The binder covers a mostly helical surface of an antitoxin VbhA domain-containing protein from Rathayibacter, where leucine and isoleucine side chains lie among charged and polar ones. The binder is an antibody Fv with a heavy chain (HC) and a light chain (LC), each numbered sequentially rather than by an antibody scheme. Every binding effect described here, like every structure, is a computational prediction and not a measurement.

Target sequence: MASSSRRWHVGAIVARVRASSAISASGLDTAARAARKLDVLRIADLVDAGRLTSEQAVEQFLRIVDEVSAGPSTSPNPILNG

Starting design: VH: EVQLVQSGAEVKKPGESLKISCKGSGYTGAFNIIGWVRQMPGKGLEWMGDIMLNYGNTTYSEKFKVQVTISADKSISTAYLQWSSLKASDTAMYYCARDDPRLMLPPGWIFAYWGQGTLVTVSS VL: DIVMTQTPLSLSVTPGQPASISCRSSQSLLHKKKGTNLHWYLQKPGQSPQLLIYKVSNRYSGVPDRFSGSGSGTDFTLKISRVEAEDVGVYYCSQSGPFSTTFGQGTKVEIK

At the start, HC Phe31 and Met52 lie against the target's Leu46 and Leu52, while HC Tyr55 hydrogen-bonds to its Glu59 and Gln60. Salt bridges join HC Asp50 to target Arg51 and LC Lys34 to target Asp45. Each variant is made from the current lead, initially this design, and compared with it.

## Variant 1: HC Pro107Tyr

With HC Pro107Tyr in CDR-H3, computed binding goes down. The proline rests against target Leu46, whereas the tyrosine variant cannot be placed reliably. A small, rigid ring may suit this spot better than a large aromatic one.

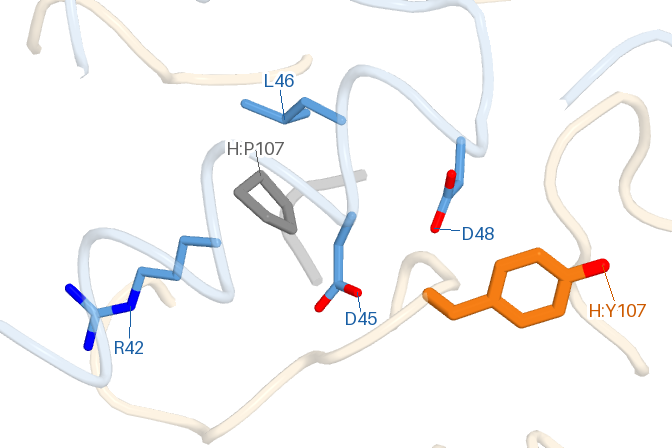
HC Pro107Tyr laid onto the earlier pose, with the old side chain gray, the new one orange, and target Arg42, Asp45, Leu46 and Asp48 blue. The close-ups each come from a single predicted structure, whose polar contacts are dashed; the description keeps to bonds found in a majority of the models.

## Variant 2: HC Ala30Asn

HC Ala30Asn, in CDR-H1, leaves predicted affinity about level. Alanine has no consistent contact with the target, and asparagine only grazes its Gln60, so the amide appears to add little. The starting design remains the current lead.

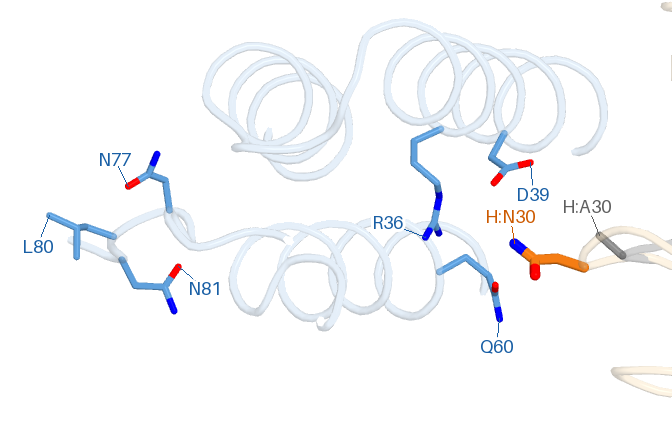
HC Ala30Asn with target residues including Arg36, Asp39 and Gln60.

## Variant 3: HC Met52Leu

The CDR-H2 mutation HC Met52Leu scores below the current lead. Methionine lies against target Leu46, Arg51 and Leu52, but with leucine no dependable pose emerges. Both side chains are hydrophobic, which suggests that shape matters here.

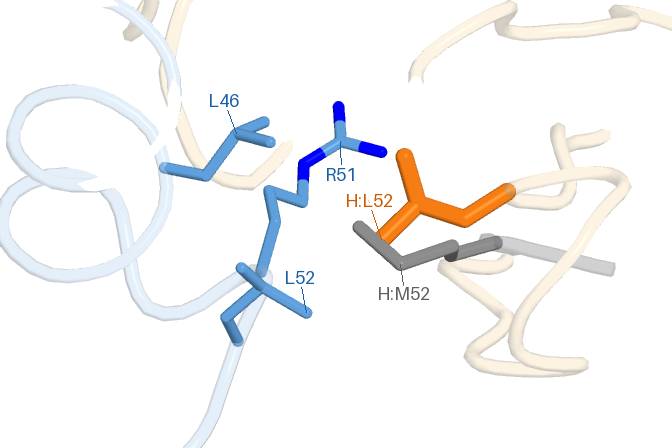
HC Met52Leu with target Leu46, Arg51 and Leu52.

## Variant 4: HC Ala30Ile

Predicted affinity rises with HC Ala30Ile, and this variant becomes the current lead. Isoleucine brushes target Gln60 and Arg63, where alanine has no lasting contact. Meanwhile, HC Met52 loses its packing against target Arg51, and HC Met104 comes away from target Leu38. Added hydrophobic surface may help, since the similarly sized but polar asparagine does not, though these contacts do not explain the gain.

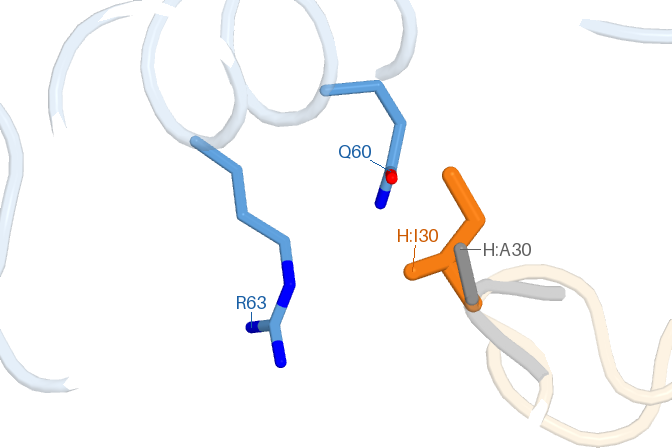
HC Ala30Ile with target Gln60 and Arg63, the old binder laid onto the new pose.

## Variant 5: HC Met52Ile and Met104Tyr

Together, HC Met52Ile in CDR-H2 and Met104Tyr in CDR-H3 come out ahead in the prediction, and both are carried forward. HC Ile52 keeps methionine's contact with target Leu46 and trades Leu52 for Arg51. At HC position 104, a backbone hydrogen bond to target Arg42 gives way to packing against Leu38 and Leu41, reasonable partners for an aromatic ring.

The binder also shifts, bringing HC Pro107 onto target Leu46 and taking HC Pro106 off target Arg42. Neither mutation is tested alone, so the credit belongs to the pair.

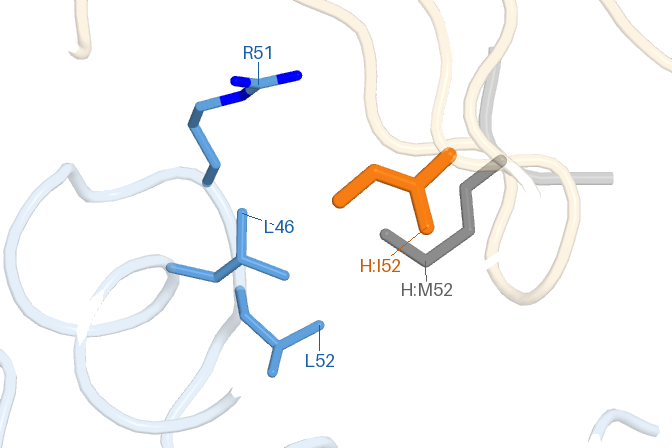
HC Met52Ile with target Leu46, Arg51 and Leu52.

## Variant 6: HC Tyr55Asn and Pro106Gly

Combining HC Tyr55Asn in CDR-H2 with Pro106Gly in CDR-H3 gives a poorer predicted binder. The tyrosine lies across target Leu52, Gln56, Glu59 and Gln60, hydrogen-bonding to Glu59, Gln60 and the backbone of Gln56. The shorter asparagine only skims this patch, and glycine hardly reaches target Asp45, against which the proline packs.

The pose moves, with contacts both gained and lost elsewhere. Losing the tyrosine's network is a plausible cause of the decline, but glycine may also loosen CDR-H3. Neither mutation is kept.

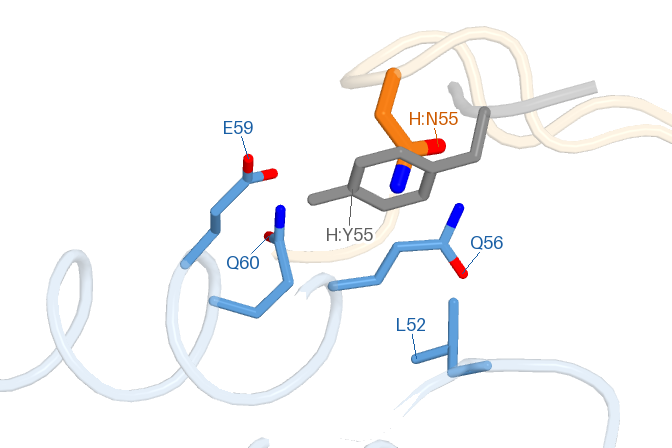
HC Tyr55Asn with target Leu52, Gln56, Glu59 and Gln60.

## Variant 7: HC Ile33Asp and Asn57Arg

With HC Ile33Asp in CDR-H1 and Asn57Arg in CDR-H2, predicted affinity falls steeply. In the current lead, HC Ile33 lightly touches target Arg51, and HC Asn57 hydrogen-bonds to that residue's backbone and to target Gln56. The variant has no trustworthy pose. Burying an aspartate could be costly, as could placing an arginine near the positive Arg51, but the effects cannot be separated.

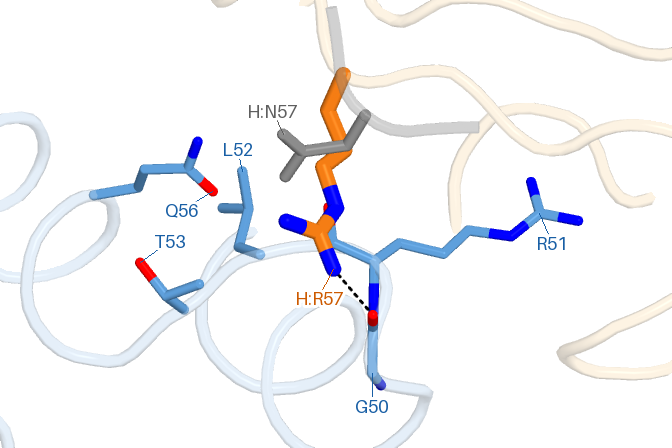
HC Asn57Arg with target Gly50, Arg51, Leu52, Thr53 and Gln56.

## Variant 8: HC Tyr104Trp

HC Tyr104Trp comes out behind in the prediction, so tyrosine stays. Tyrosine meets target Leu38 and Leu41, while tryptophan retains only Leu38. The larger ring system seems to fit this stretch of helix less well.

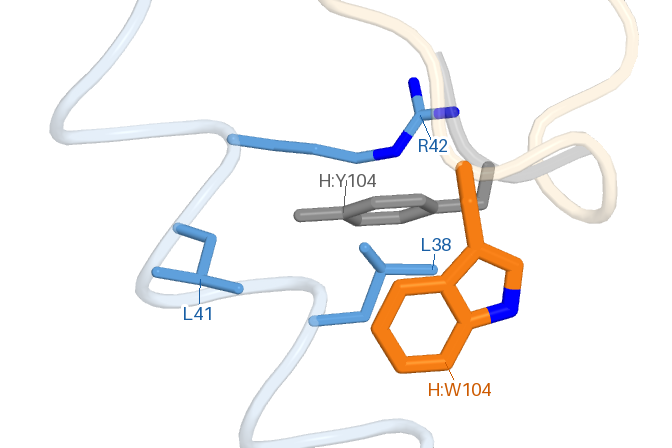
HC Tyr104Trp with target Leu38, Leu41 and Arg42.

## Variant 9: HC Phe31Ile

HC Phe31Ile, in CDR-H1, scores above the current lead and replaces it. Phenylalanine contacts target Ile43, Leu46, Leu52 and Gln60, of which isoleucine keeps Leu46 and Gln60. The binder resettles, however: HC Ile30 reaches target Ile64 and HC Ile52 reaches target Leu52, while LC Pro98 leaves target Ala49. The smaller side chain may let its neighbours sit better on the hydrophobic surface.

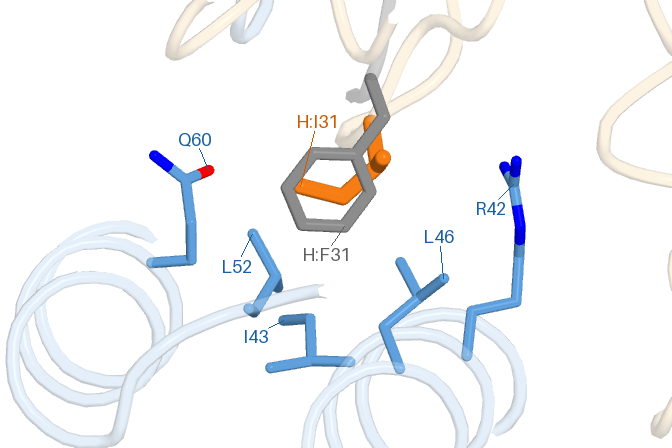
HC Phe31Ile with target Arg42, Ile43, Leu46, Leu52 and Gln60.

## Variant 10: HC Ile31Leu and Asn54Gln

Pairing HC Ile31Leu with the CDR-H2 mutation Asn54Gln leaves computed binding essentially unchanged, and the current lead stands. Leucine keeps the contacts with target Leu46 and Gln60, adds Leu52, and hydrogen-bonds through its own backbone to Arg42. Glutamine loses asparagine's faint contact with target Gln60.

Elsewhere, LC Lys34 gains a salt bridge to target Asp48 and LC Pro98 returns to target Ala49, but HC Ile52 lets go of target Leu52. Extra contacts need not mean higher predicted affinity.

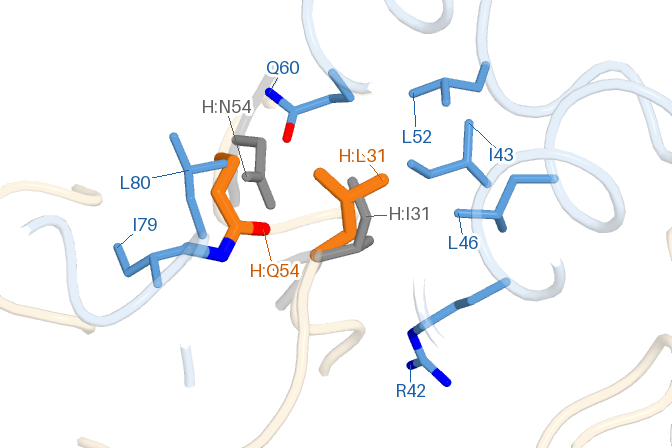
HC Ile31Leu and Asn54Gln with target residues including Arg42, Leu46, Leu52 and Gln60.

## Variant 11: HC Ile52Trp

HC Ile52Trp makes a far poorer predicted binder. Isoleucine nestles among target Leu46, Arg51 and Leu52, and with tryptophan the complex has no reliable arrangement. The indole is probably too bulky for a site where even leucine fares poorly.

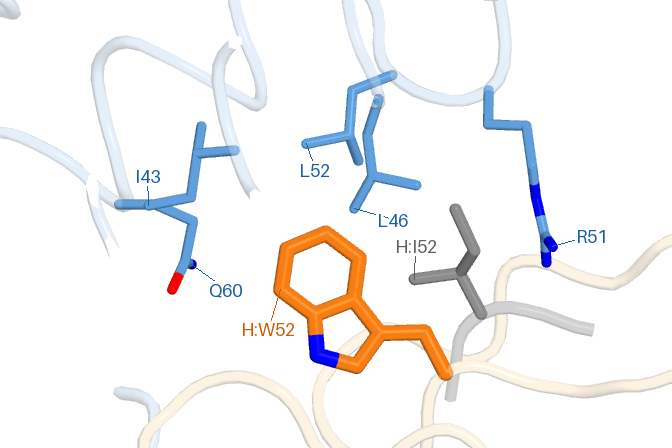
HC Ile52Trp with target Ile43, Leu46, Arg51, Leu52 and Gln60.

## Variant 12: HC Tyr55Thr and Pro106Arg

When HC Tyr55Thr joins Pro106Arg, computed binding goes down. Threonine still sits against target Leu52 and Gln56, but lacks the tyrosine's hydrogen bonds and its reach to Glu59 and Gln60. Arginine, like the proline in the current lead, only grazes target Asp45.

New CDR-H1 contacts with target Arg36, Asp39 and Ile43 do not make up the difference. As in variant 6, loss of the tyrosine is a likely cause, though HC position 106 again changes with it.

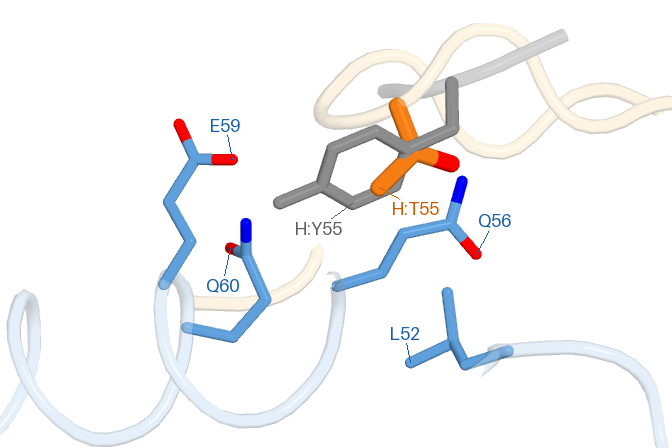
HC Tyr55Thr with target Leu52, Gln56, Glu59 and Gln60.

## Variant 13: LC Phe99Lys

LC Phe99Lys, in CDR-L3, scores about even with the current lead and is not kept. Phenylalanine makes only glancing contact with target Ala49, and lysine finds no stable partner. A place at the edge of the interface probably explains why so large a chemical change matters so little.

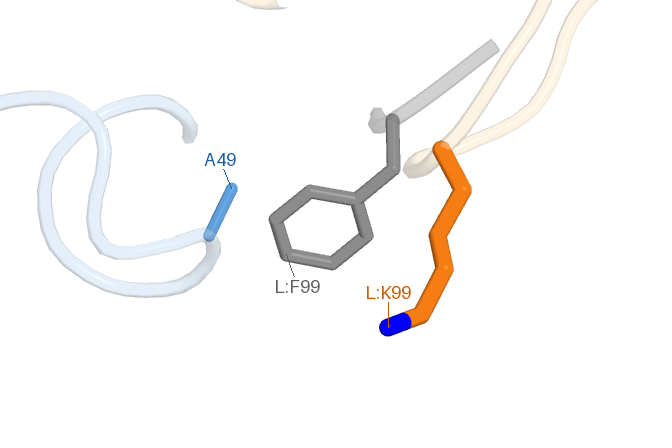
LC Phe99Lys with target Ala49.

## Variant 14: HC Asn57Ser

With HC Asn57Ser, predicted affinity holds roughly steady, and the current lead is retained. Serine gives up the hydrogen bonds to target Gln56 and the Arg51 backbone, and merely brushes Arg51. HC Ile52 also loses target Leu52, while HC Ile30, Ile31 and Trp109 gain contacts with target Asp39, Ile43 and Arg42, respectively. Either these gains compensate, or the asparagine's bonds contribute little.

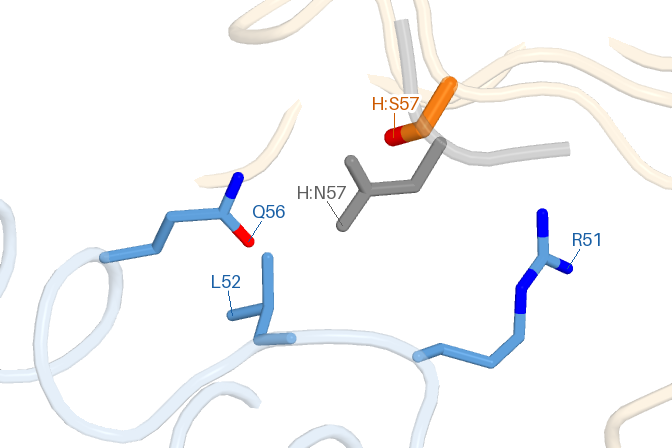
HC Asn57Ser with target Arg51, Leu52 and Gln56.

## Variant 15: HC Asn54Phe

HC Asn54Phe comes out far behind in the prediction. Asparagine lightly touches target Gln60, and phenylalanine does little more, skimming Gln60 and Arg63, while HC Ile31 loses its packing against Gln60. A large nonpolar ring may suit these polar neighbours poorly, but the contacts do not account for the size of the drop.

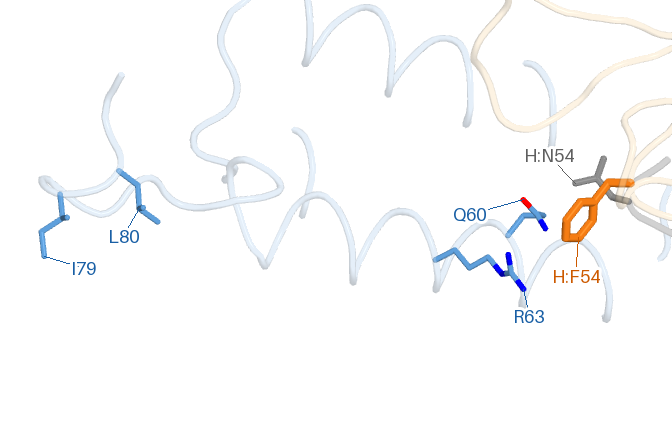
HC Asn54Phe with target Gln60, Arg63, Ile79 and Leu80.

## The final design

The best design overall is variant 9, which carries HC Ala30Ile, Phe31Ile, Met52Ile and Met104Tyr. It is a far better predicted binder than the start, and its interface is modelled with moderate confidence.

Final sequence: VH: EVQLVQSGAEVKKPGESLKISCKGSGYTGIINIIGWVRQMPGKGLEWMGDIILNYGNTTYSEKFKVQVTISADKSISTAYLQWSSLKASDTAMYYCARDDPRLYLPPGWIFAYWGQGTLVTVSS VL: DIVMTQTPLSLSVTPGQPASISCRSSQSLLHKKKGTNLHWYLQKPGQSPQLLIYKVSNRYSGVPDRFSGSGSGTDFTLKISRVEAEDVGVYYCSQSGPFSTTFGQGTKVEIK

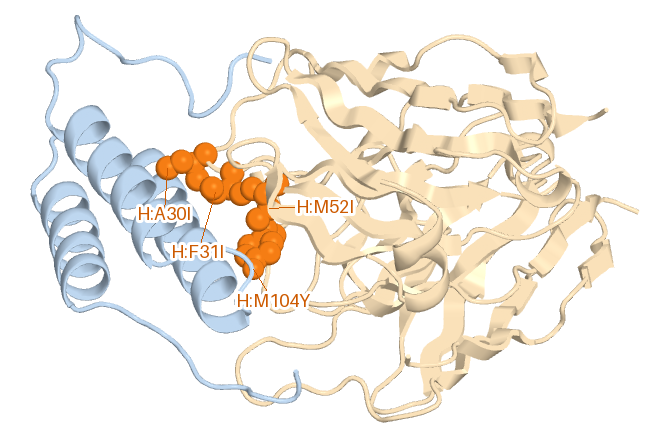
The whole final complex, with the target pale blue, the binder pale orange and the side chains that differ from the start as orange spheres.

## What this target wants

The predictions favor medium-sized aliphatic side chains over the target's hydrophobic patch. HC Ile30 covers target Asp39, Ile43 and Ile64, and HC Ile31, Ile33 and Ile52 gather around target Leu46. At HC position 104 they prefer tyrosine to tryptophan, although its partners vary between models and in the final one are target Arg42 and Asp45.

Around this core, the favored design matches charges: HC Asp50 with target Arg51, HC Asp99 with target Arg42, and LC Lys34 with target Asp45, though no variant mutates these residues. HC Tyr55 appears worth keeping for its packing and hydrogen bonds around target Gln56, Glu59 and Gln60. Serine at HC position 57 and lysine at LC position 99 are tolerated.

The predictions argue most strongly against tryptophan at HC position 52, phenylalanine at HC position 54, and the charged combination of HC Asp33 and Arg57. They also disfavor leucine at HC position 52, tyrosine at HC position 107, and replacing HC Tyr55 and Pro106 together.